Editing a nanobody against adenylate kinase

The target was adenylate kinase from Lactobacillales: MEYIFLSGVHGVGKSTLLERISKDKNITIESISNLIRQAGNEIKESNKLTKNIPNNQNLWKQELNKKILLDDKKIILDGHFCLLNSKGEVVVLPDNTFEGTKMSKIIFKKEKNEIIKQRIENRDNIIWELETIKLLQSLEEKRAIFFSRKFDIPLFIFDNNELYKDLLEFI

The starting nanobody, numbered sequentially rather than by an antibody scheme, was: EVQLVESGGGLVQAGGSLRLSCVASGINFFDFDRAWYRQPPGNERDWVATIIDDLRKYADSVKGRFTVSRDNAKNTLYLQMNSLEPEDTATYYCWDIFLQIWGQGTLVTVSS

Here is the predicted structure of the unmutated complex.
């Protein structure tokens, strides 16, 4: 029924952190993009008409609820509150994006902007402007805080490795 | 309830300048993180500029000509528009990023 939301910008190191947590805690890792993909695959398998893909906002929530019901483990959902579009605009997801879900806690993964830039360049062979990374991470953090305050959801900001023991207790 | 009111629009010749204002009434959860958008006649609304704290980002079409700034004491966001072109003709809207509300808009007309 409940899940923990892990937010952080692309290149911040969420995958590495989640892999580390999975060794120390009994958790299931999910992502909104993977949940949408899994729901689309299930539609293909049960229905030969692949052109009918309904509302993606409902599909990932339904798939998430299946995983919660089938699994006794805590679920950490890898995601973000903000997107960068092809025009260079930072777009904030509507507040109702998570409506009808049980977000119980928020973890915000933070990193030095220069390290994020280096990781994106090394992995994706794409050079992002440092100012764009700064703006995106600042807004992602502010949205995590805003969402936490608006819905009375506990928030943990993970900005250095010394906090790892505290993070495990938060989870 | 927070309301956003834009002002400063008008008719200006190409090459001219205008300064738009967006005044917020009420208390904002995060001070003055806002964006400017514009809607040319008969077209969709386009992003112009965003300001988050000290950080500013601009659409490619306005870089070097437009500057976004703010005065926290007056709850006011500004858009300084220089070297205006006829293609800048639009209704300009202020958008509050966190409250996800629009202002009413202010019309800018740039004559050739």

Every structure and every shift in binding described here came from computation, not from measurement.

1. The first mutant was L55V+F98I. The binder's Leu55, in CDR2, lay against target Lys134 and Leu135, while its Phe98, in CDR3, touched target Leu139, Lys142, Arg143 and Phe146. The pair was predicted to be favorable for binding and became the current lead. Val55 met target Glu131 and Leu135, and Ile98 gave up Leu139 but added a backbone hydrogen bond to Arg143. Elsewhere, binder Asp53, Leu99 and Gln100 gained contacts, while losses included the salt bridge from binder Asp46 to target Lys87. Smaller side chains may have let the loops settle differently, but neither edit could be credited alone.

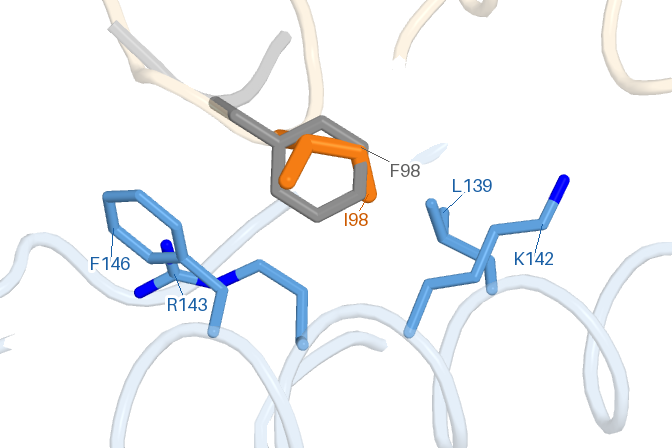
F98I beside target Leu139, Lys142, Arg143 and Phe146, with the old side chain gray, the new one orange and the target's residues blue. The close-ups each come from a single predicted structure, whose polar contacts are dashed; the text goes by what most predictions agree on, which may be fewer bonds.

2. K57E reversed the charge of a CDR2 lysine that rested on target Gly88 and Leu135. With this edit, the binder was predicted to hold the target far less firmly. Glu57 traded both contacts for a hydrogen bond to target Thr132. Lysine's long hydrocarbon stem was probably missed, and an acid may have been unwelcome on a surface already carrying Glu89 and Glu131.

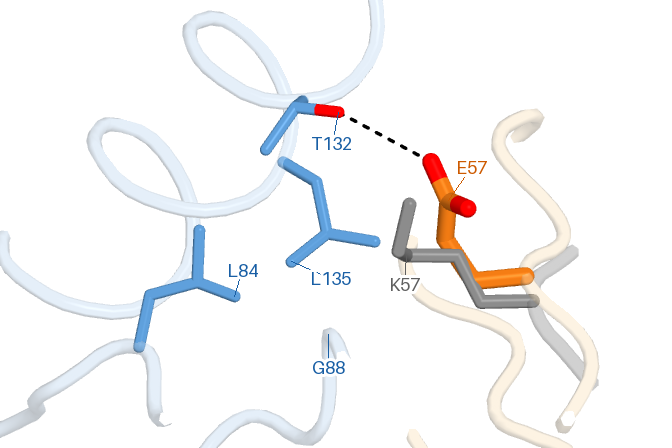
K57E with target Leu84, Gly88, Thr132 and Leu135.

3. I52L altered a CDR2 residue seated on target Leu135 and Leu139. In this mutant, modelled recognition of the target was poorer. Leu52 kept both partners and even reached target Ser138, although binder Gln100 left target Pro94. Since these side chains are isomers, the likely issue was shape, with branching next to the backbone suiting this helical surface better.

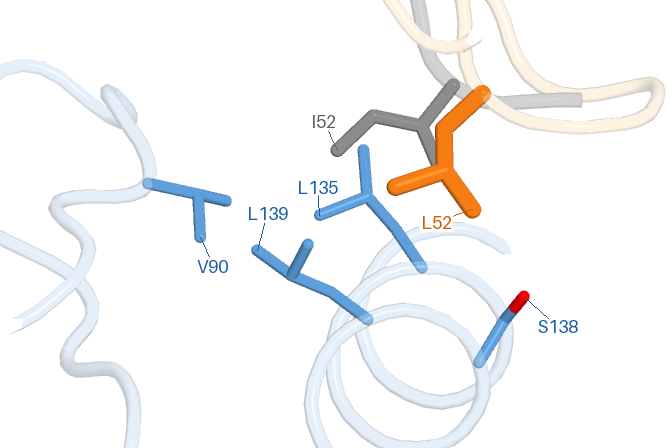
I52L with target Val90, Leu135, Ser138 and Leu139.

4. D53E+I97N changed two loops. In CDR2, Asp53 made a hydrogen bond to target Ser138 and a salt bridge to Lys142; in CDR3, Ile97 touched target Val92 and Leu139. Predicted affinity was lower than the current lead's. Both new residues kept those partners. A polar amide against hydrophobic side chains was a plausible cost, though its effect could not be separated from that of the longer acid.

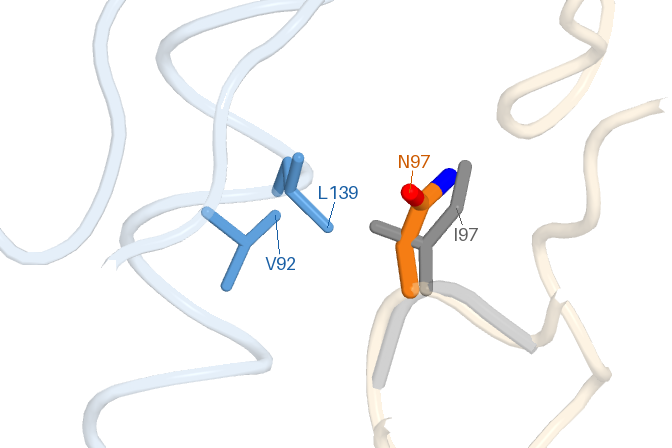
I97N with target Val92 and Leu139.

5. I98Q replaced the CDR3 isoleucine lying against target Lys142, Arg143 and Phe146. Relative to the current lead, it seemed in the model to disfavor complex formation. Gln98 kept the backbone hydrogen bond but swapped packing against Arg143 for another hydrogen bond. That suggested a site better served by nonpolar contact, which the stems of lysine and arginine can offer.

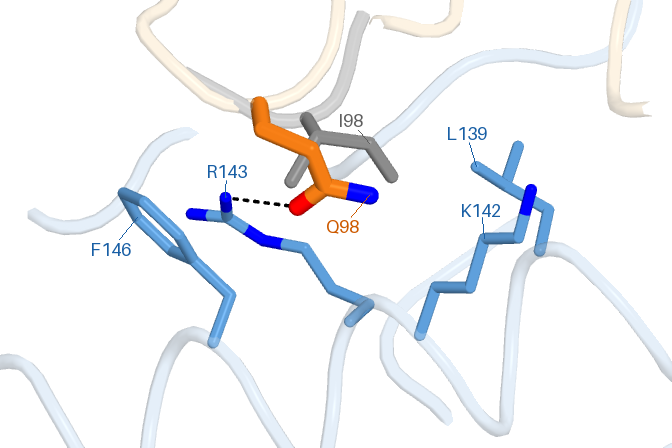
I98Q with target Leu139, Lys142, Arg143 and Phe146.

6. I98L addressed the same isoleucine, beside target Lys142, Arg143 and Phe146. Upon this edit, the complex was expected to form about as readily, and Ile98 stayed. Leu98 preserved those contacts and the backbone hydrogen bond, so aliphatic character apparently mattered more here than the position of the branch.

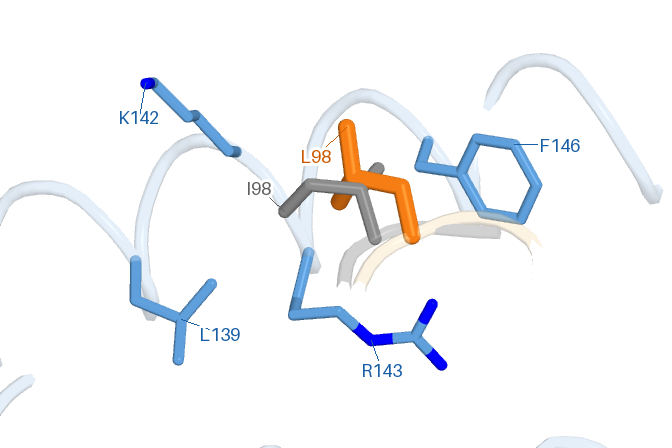
I98L with target Leu139, Lys142, Arg143 and Phe146.

7. K57F put a ring in place of the CDR2 lysine touching target Gly88 and Leu135. The computed effect on binding was unfavorable. Phe57 touched the same residues, so the contacts did not explain the result. Lysine's positive charge or its flexibility may have been what counted.

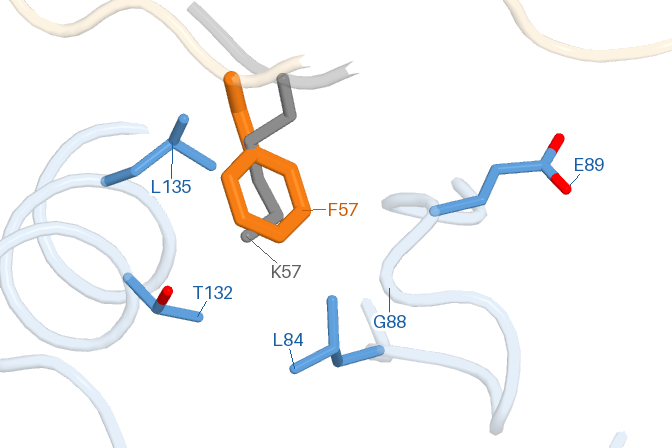
K57F with target Leu84, Gly88, Glu89, Thr132 and Leu135.

8. L99M changed a CDR3 leucine that leaned on target Phe146. With methionine there, the binder was predicted to hold the target about as firmly, and the edit was not kept. Met99 still met Phe146, and binder Phe29 and Phe30 picked up contacts without evident benefit. Either hydrophobic side chain seemed adequate against that ring.

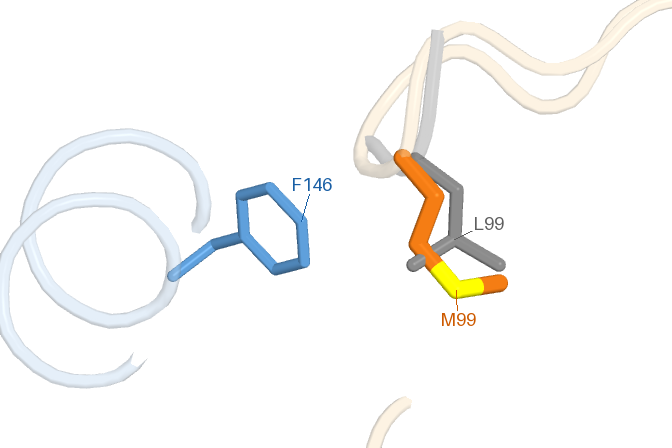
L99M with target Phe146.

9. F30D replaced a CDR1 phenylalanine that had no lasting contact with the target in the current lead. In this mutant, predicted recognition was better, and it became the current lead. Asp30 made no stable contact either, and binder Gln100 lost touch with target Pro94, leaving the gain unexplained by contacts. One possibility was longer-range attraction to the target's basic stretch around Lys142 and Arg143.

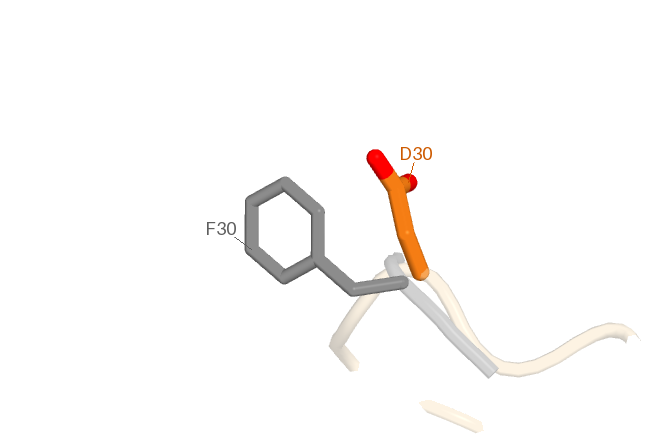
F30D, with no target residue near enough to be drawn.

10. I97S was made at a CDR3 residue that now touched only target Leu139. The mutant's computed affinity fell below that of the current lead. Ser97 still reached Leu139, but a small polar group probably covered it less well. Binder Phe29 also parted from target Phe146.

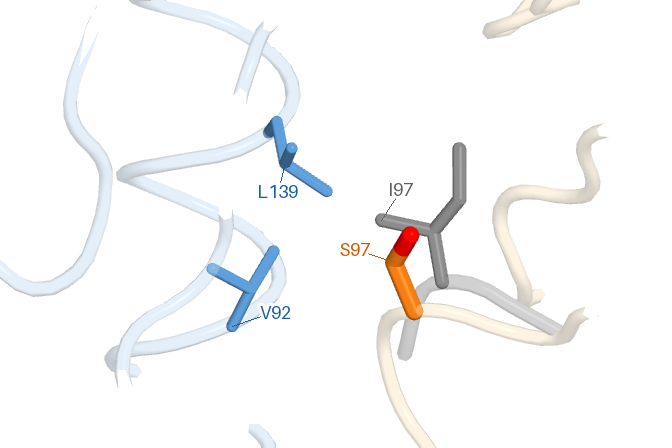
I97S with target Val92 and Leu139.

11. V55I added a carbon to the CDR2 valine beside target Glu131 and Leu135. Relative to the current lead, it seemed to leave predicted complex formation unaffected, so Val55 remained. Ile55 touched target Lys134 and Leu135, while binder Asp54 lost its salt bridge to Lys134. These changes may have offset each other.

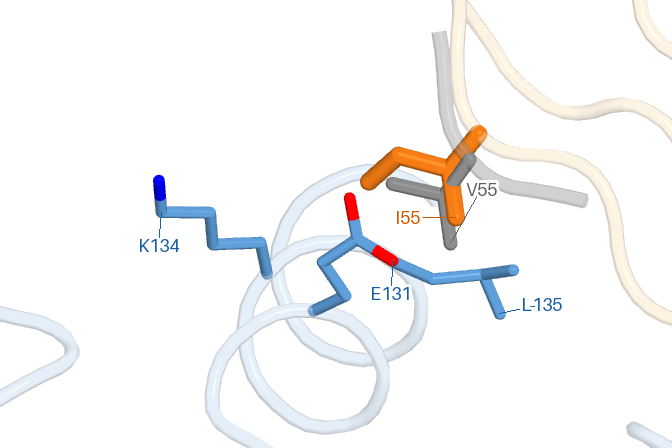
V55I with target Glu131, Lys134 and Leu135.

12. D33N turned a CDR1 aspartate, which formed a salt bridge with target Lys142, into an amide. Upon this edit, the complex was predicted to form less readily. Asn33 touched Lys142 and hydrogen-bonded to it, but a small neutral group probably offered too little in exchange for the charge pair. The bridge from binder Asp54 to target Lys134 disappeared as well.

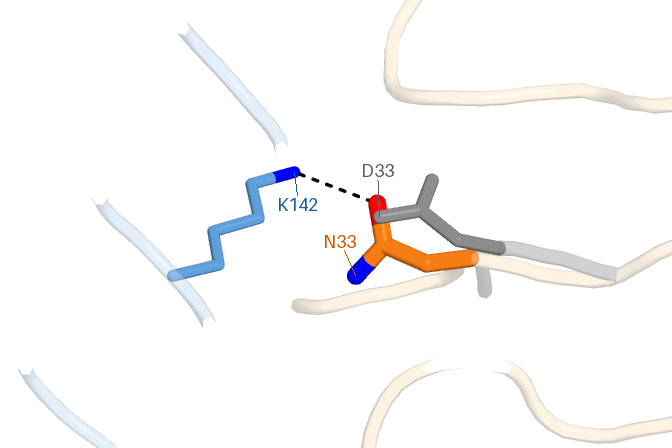
D33N with target Lys142.

13. Q100M replaced a CDR3 glutamine that touched target Val92 and hydrogen-bonded to the backbone of Leu93. It had essentially no predicted effect on binding and was not carried forward. Met100 lay along target Val92, Leu93 and Pro94, so broader nonpolar contact may have made up for the missing hydrogen bond.

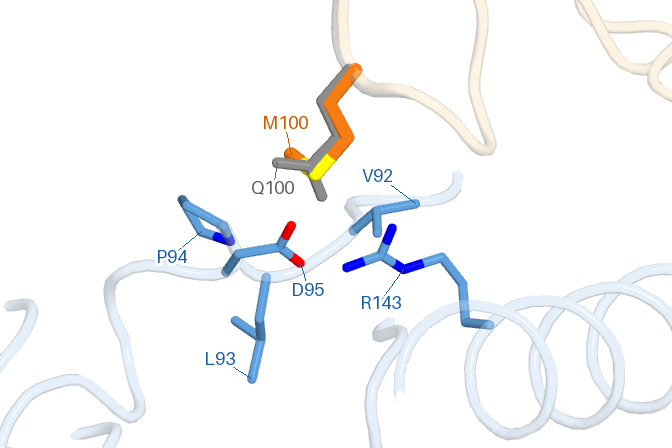
Q100M with target Val92, Leu93, Pro94, Asp95 and Arg143.

14. I97Y returned to the CDR3 isoleucine resting on target Leu139. With tyrosine there, the binder was predicted to hold the target more firmly, and this mutant became the current lead. Tyr97 spanned target Val90, Val92 and Leu139. Its ring probably filled more of the hydrophobic space between the target's strand and helix.

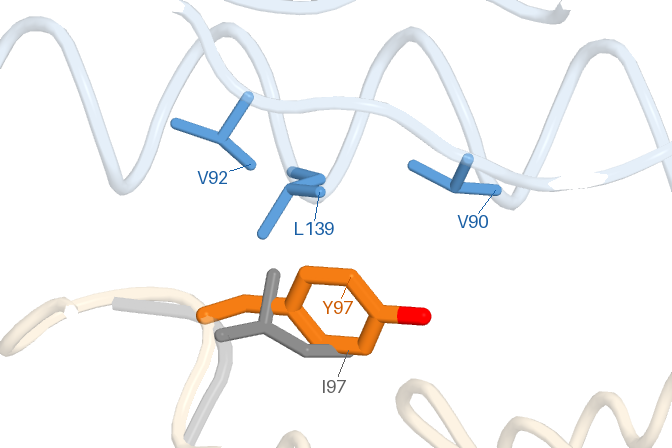
I97Y with target Val90, Val92 and Leu139.

15. I98R put arginine where the CDR3 isoleucine met target Lys142, Arg143 and Phe146. In this mutant, computed recognition was poorer. Arg98 retained Phe146 and the backbone hydrogen bond but no longer nestled against the two basic residues, perhaps because like charges repel. Binder Tyr97 also lost target Val90, and binder Leu99 lost Phe146.

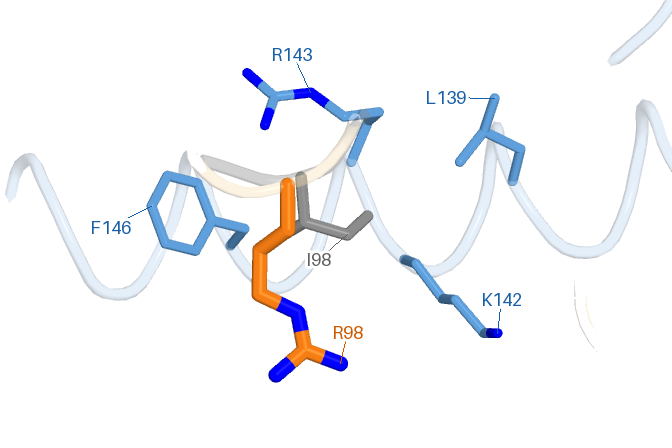
I98R with target Leu139, Lys142, Arg143 and Phe146.

16. I52V shortened the CDR2 isoleucine on target Leu135 and Leu139. Expected affinity was similar to that of the current lead, which stayed unchanged. Val52 held both contacts. Valine, unlike leucine, branches next to the backbone as isoleucine does, which supported the idea that this shape mattered.

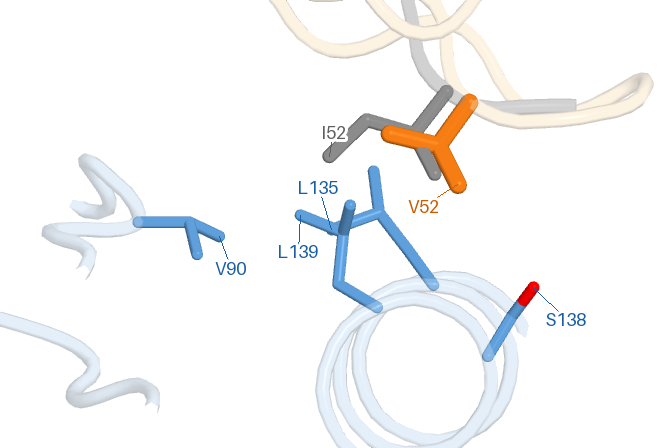
I52V with target Val90, Leu135, Ser138 and Leu139.

17. Q100D changed the CDR3 glutamine, which by now touched target Pro94 and hydrogen-bonded to the backbone of Leu93 and Asp95. Relative to the current lead, the edit seemed in the model to disfavor complex formation. Asp100 only grazed Pro94. Being shorter and lacking an amide donor, it probably could not make those bonds, and target Asp95 may have repelled it.

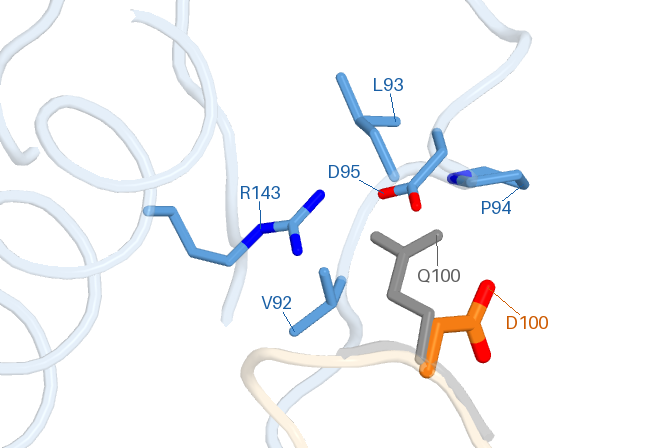
Q100D with target Val92, Leu93, Pro94, Asp95 and Arg143.

18. D33Y+D54H replaced two acids: Asp33 in CDR1, salt-bridged to target Lys142, and Asp54 in CDR2, salt-bridged to target Lys134. Upon these edits, the complex was predicted to form about as readily, and the current lead stood. Tyr33 lay against target Ser138, Leu139 and Lys142 and hydrogen-bonded to Ser138. His54 found no regular partner, and binder Asp53 lost its own bridge to Lys142. The ring's contacts may have balanced the lost charge pairs, but neither edit was tested alone.

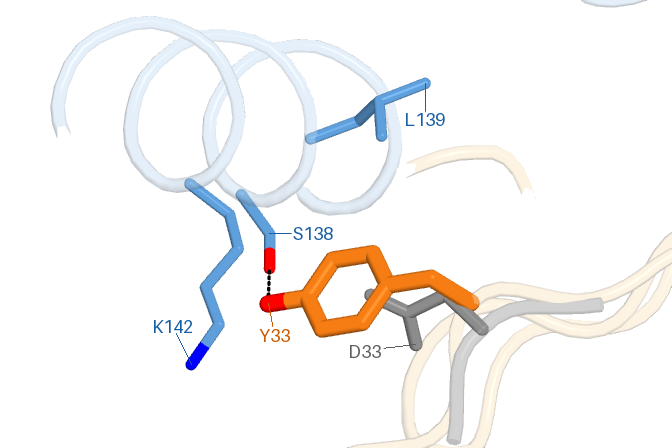
D33Y with target Ser138, Leu139 and Lys142.

The best design overall carried F30D+L55V+I97Y+F98I and was predicted to bind far better than the starting nanobody: EVQLVESGGGLVQAGGSLRLSCVASGINFDDFDRAWYRQPPGNERDWVATIIDDVRKYADSVKGRFTVSRDNAKNTLYLQMNSLEPEDTATYYCWDYILQIWGQGTLVTVSS

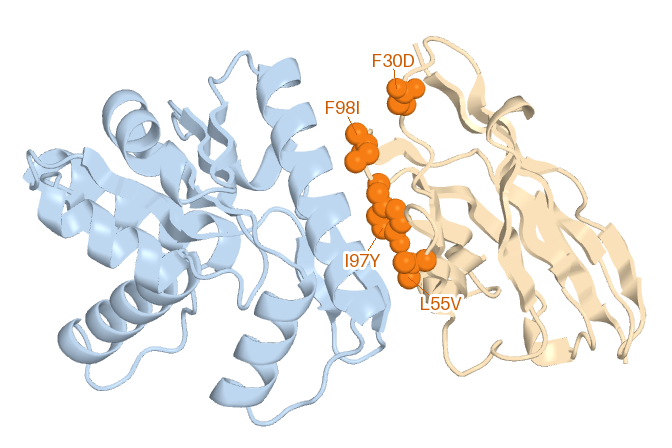
The whole final complex, with the target pale blue, the binder pale orange and the side chains that differ from the start as orange spheres.

What did this target want? The predictions favored hydrophobic cover over its helix from Leu135 to Phe146 and the neighboring strand. In the binder's CDR3, that meant tyrosine at 97, isoleucine or leucine at 98, and leucine or methionine at 99. In CDR2, it meant isoleucine or valine at 52 and 55.

Around that core, the predictions favored binder Lys57, aspartate over phenylalanine at 30, and a long neutral side chain, glutamine or methionine, at 100. Binder Asp33, Asp53 and Asp54 paired with the target's lysines, although the mutant with Tyr33 and His54 fared similarly without those bridges. Framework Tyr37 and Trp47 met the target strand around Glu89 but were never varied.

The predictions argued against glutamate or phenylalanine at binder position 57, especially glutamate. They also discouraged leucine at 52, asparagine at 33, a small polar residue at 97, glutamine or arginine at 98, and aspartate at 100.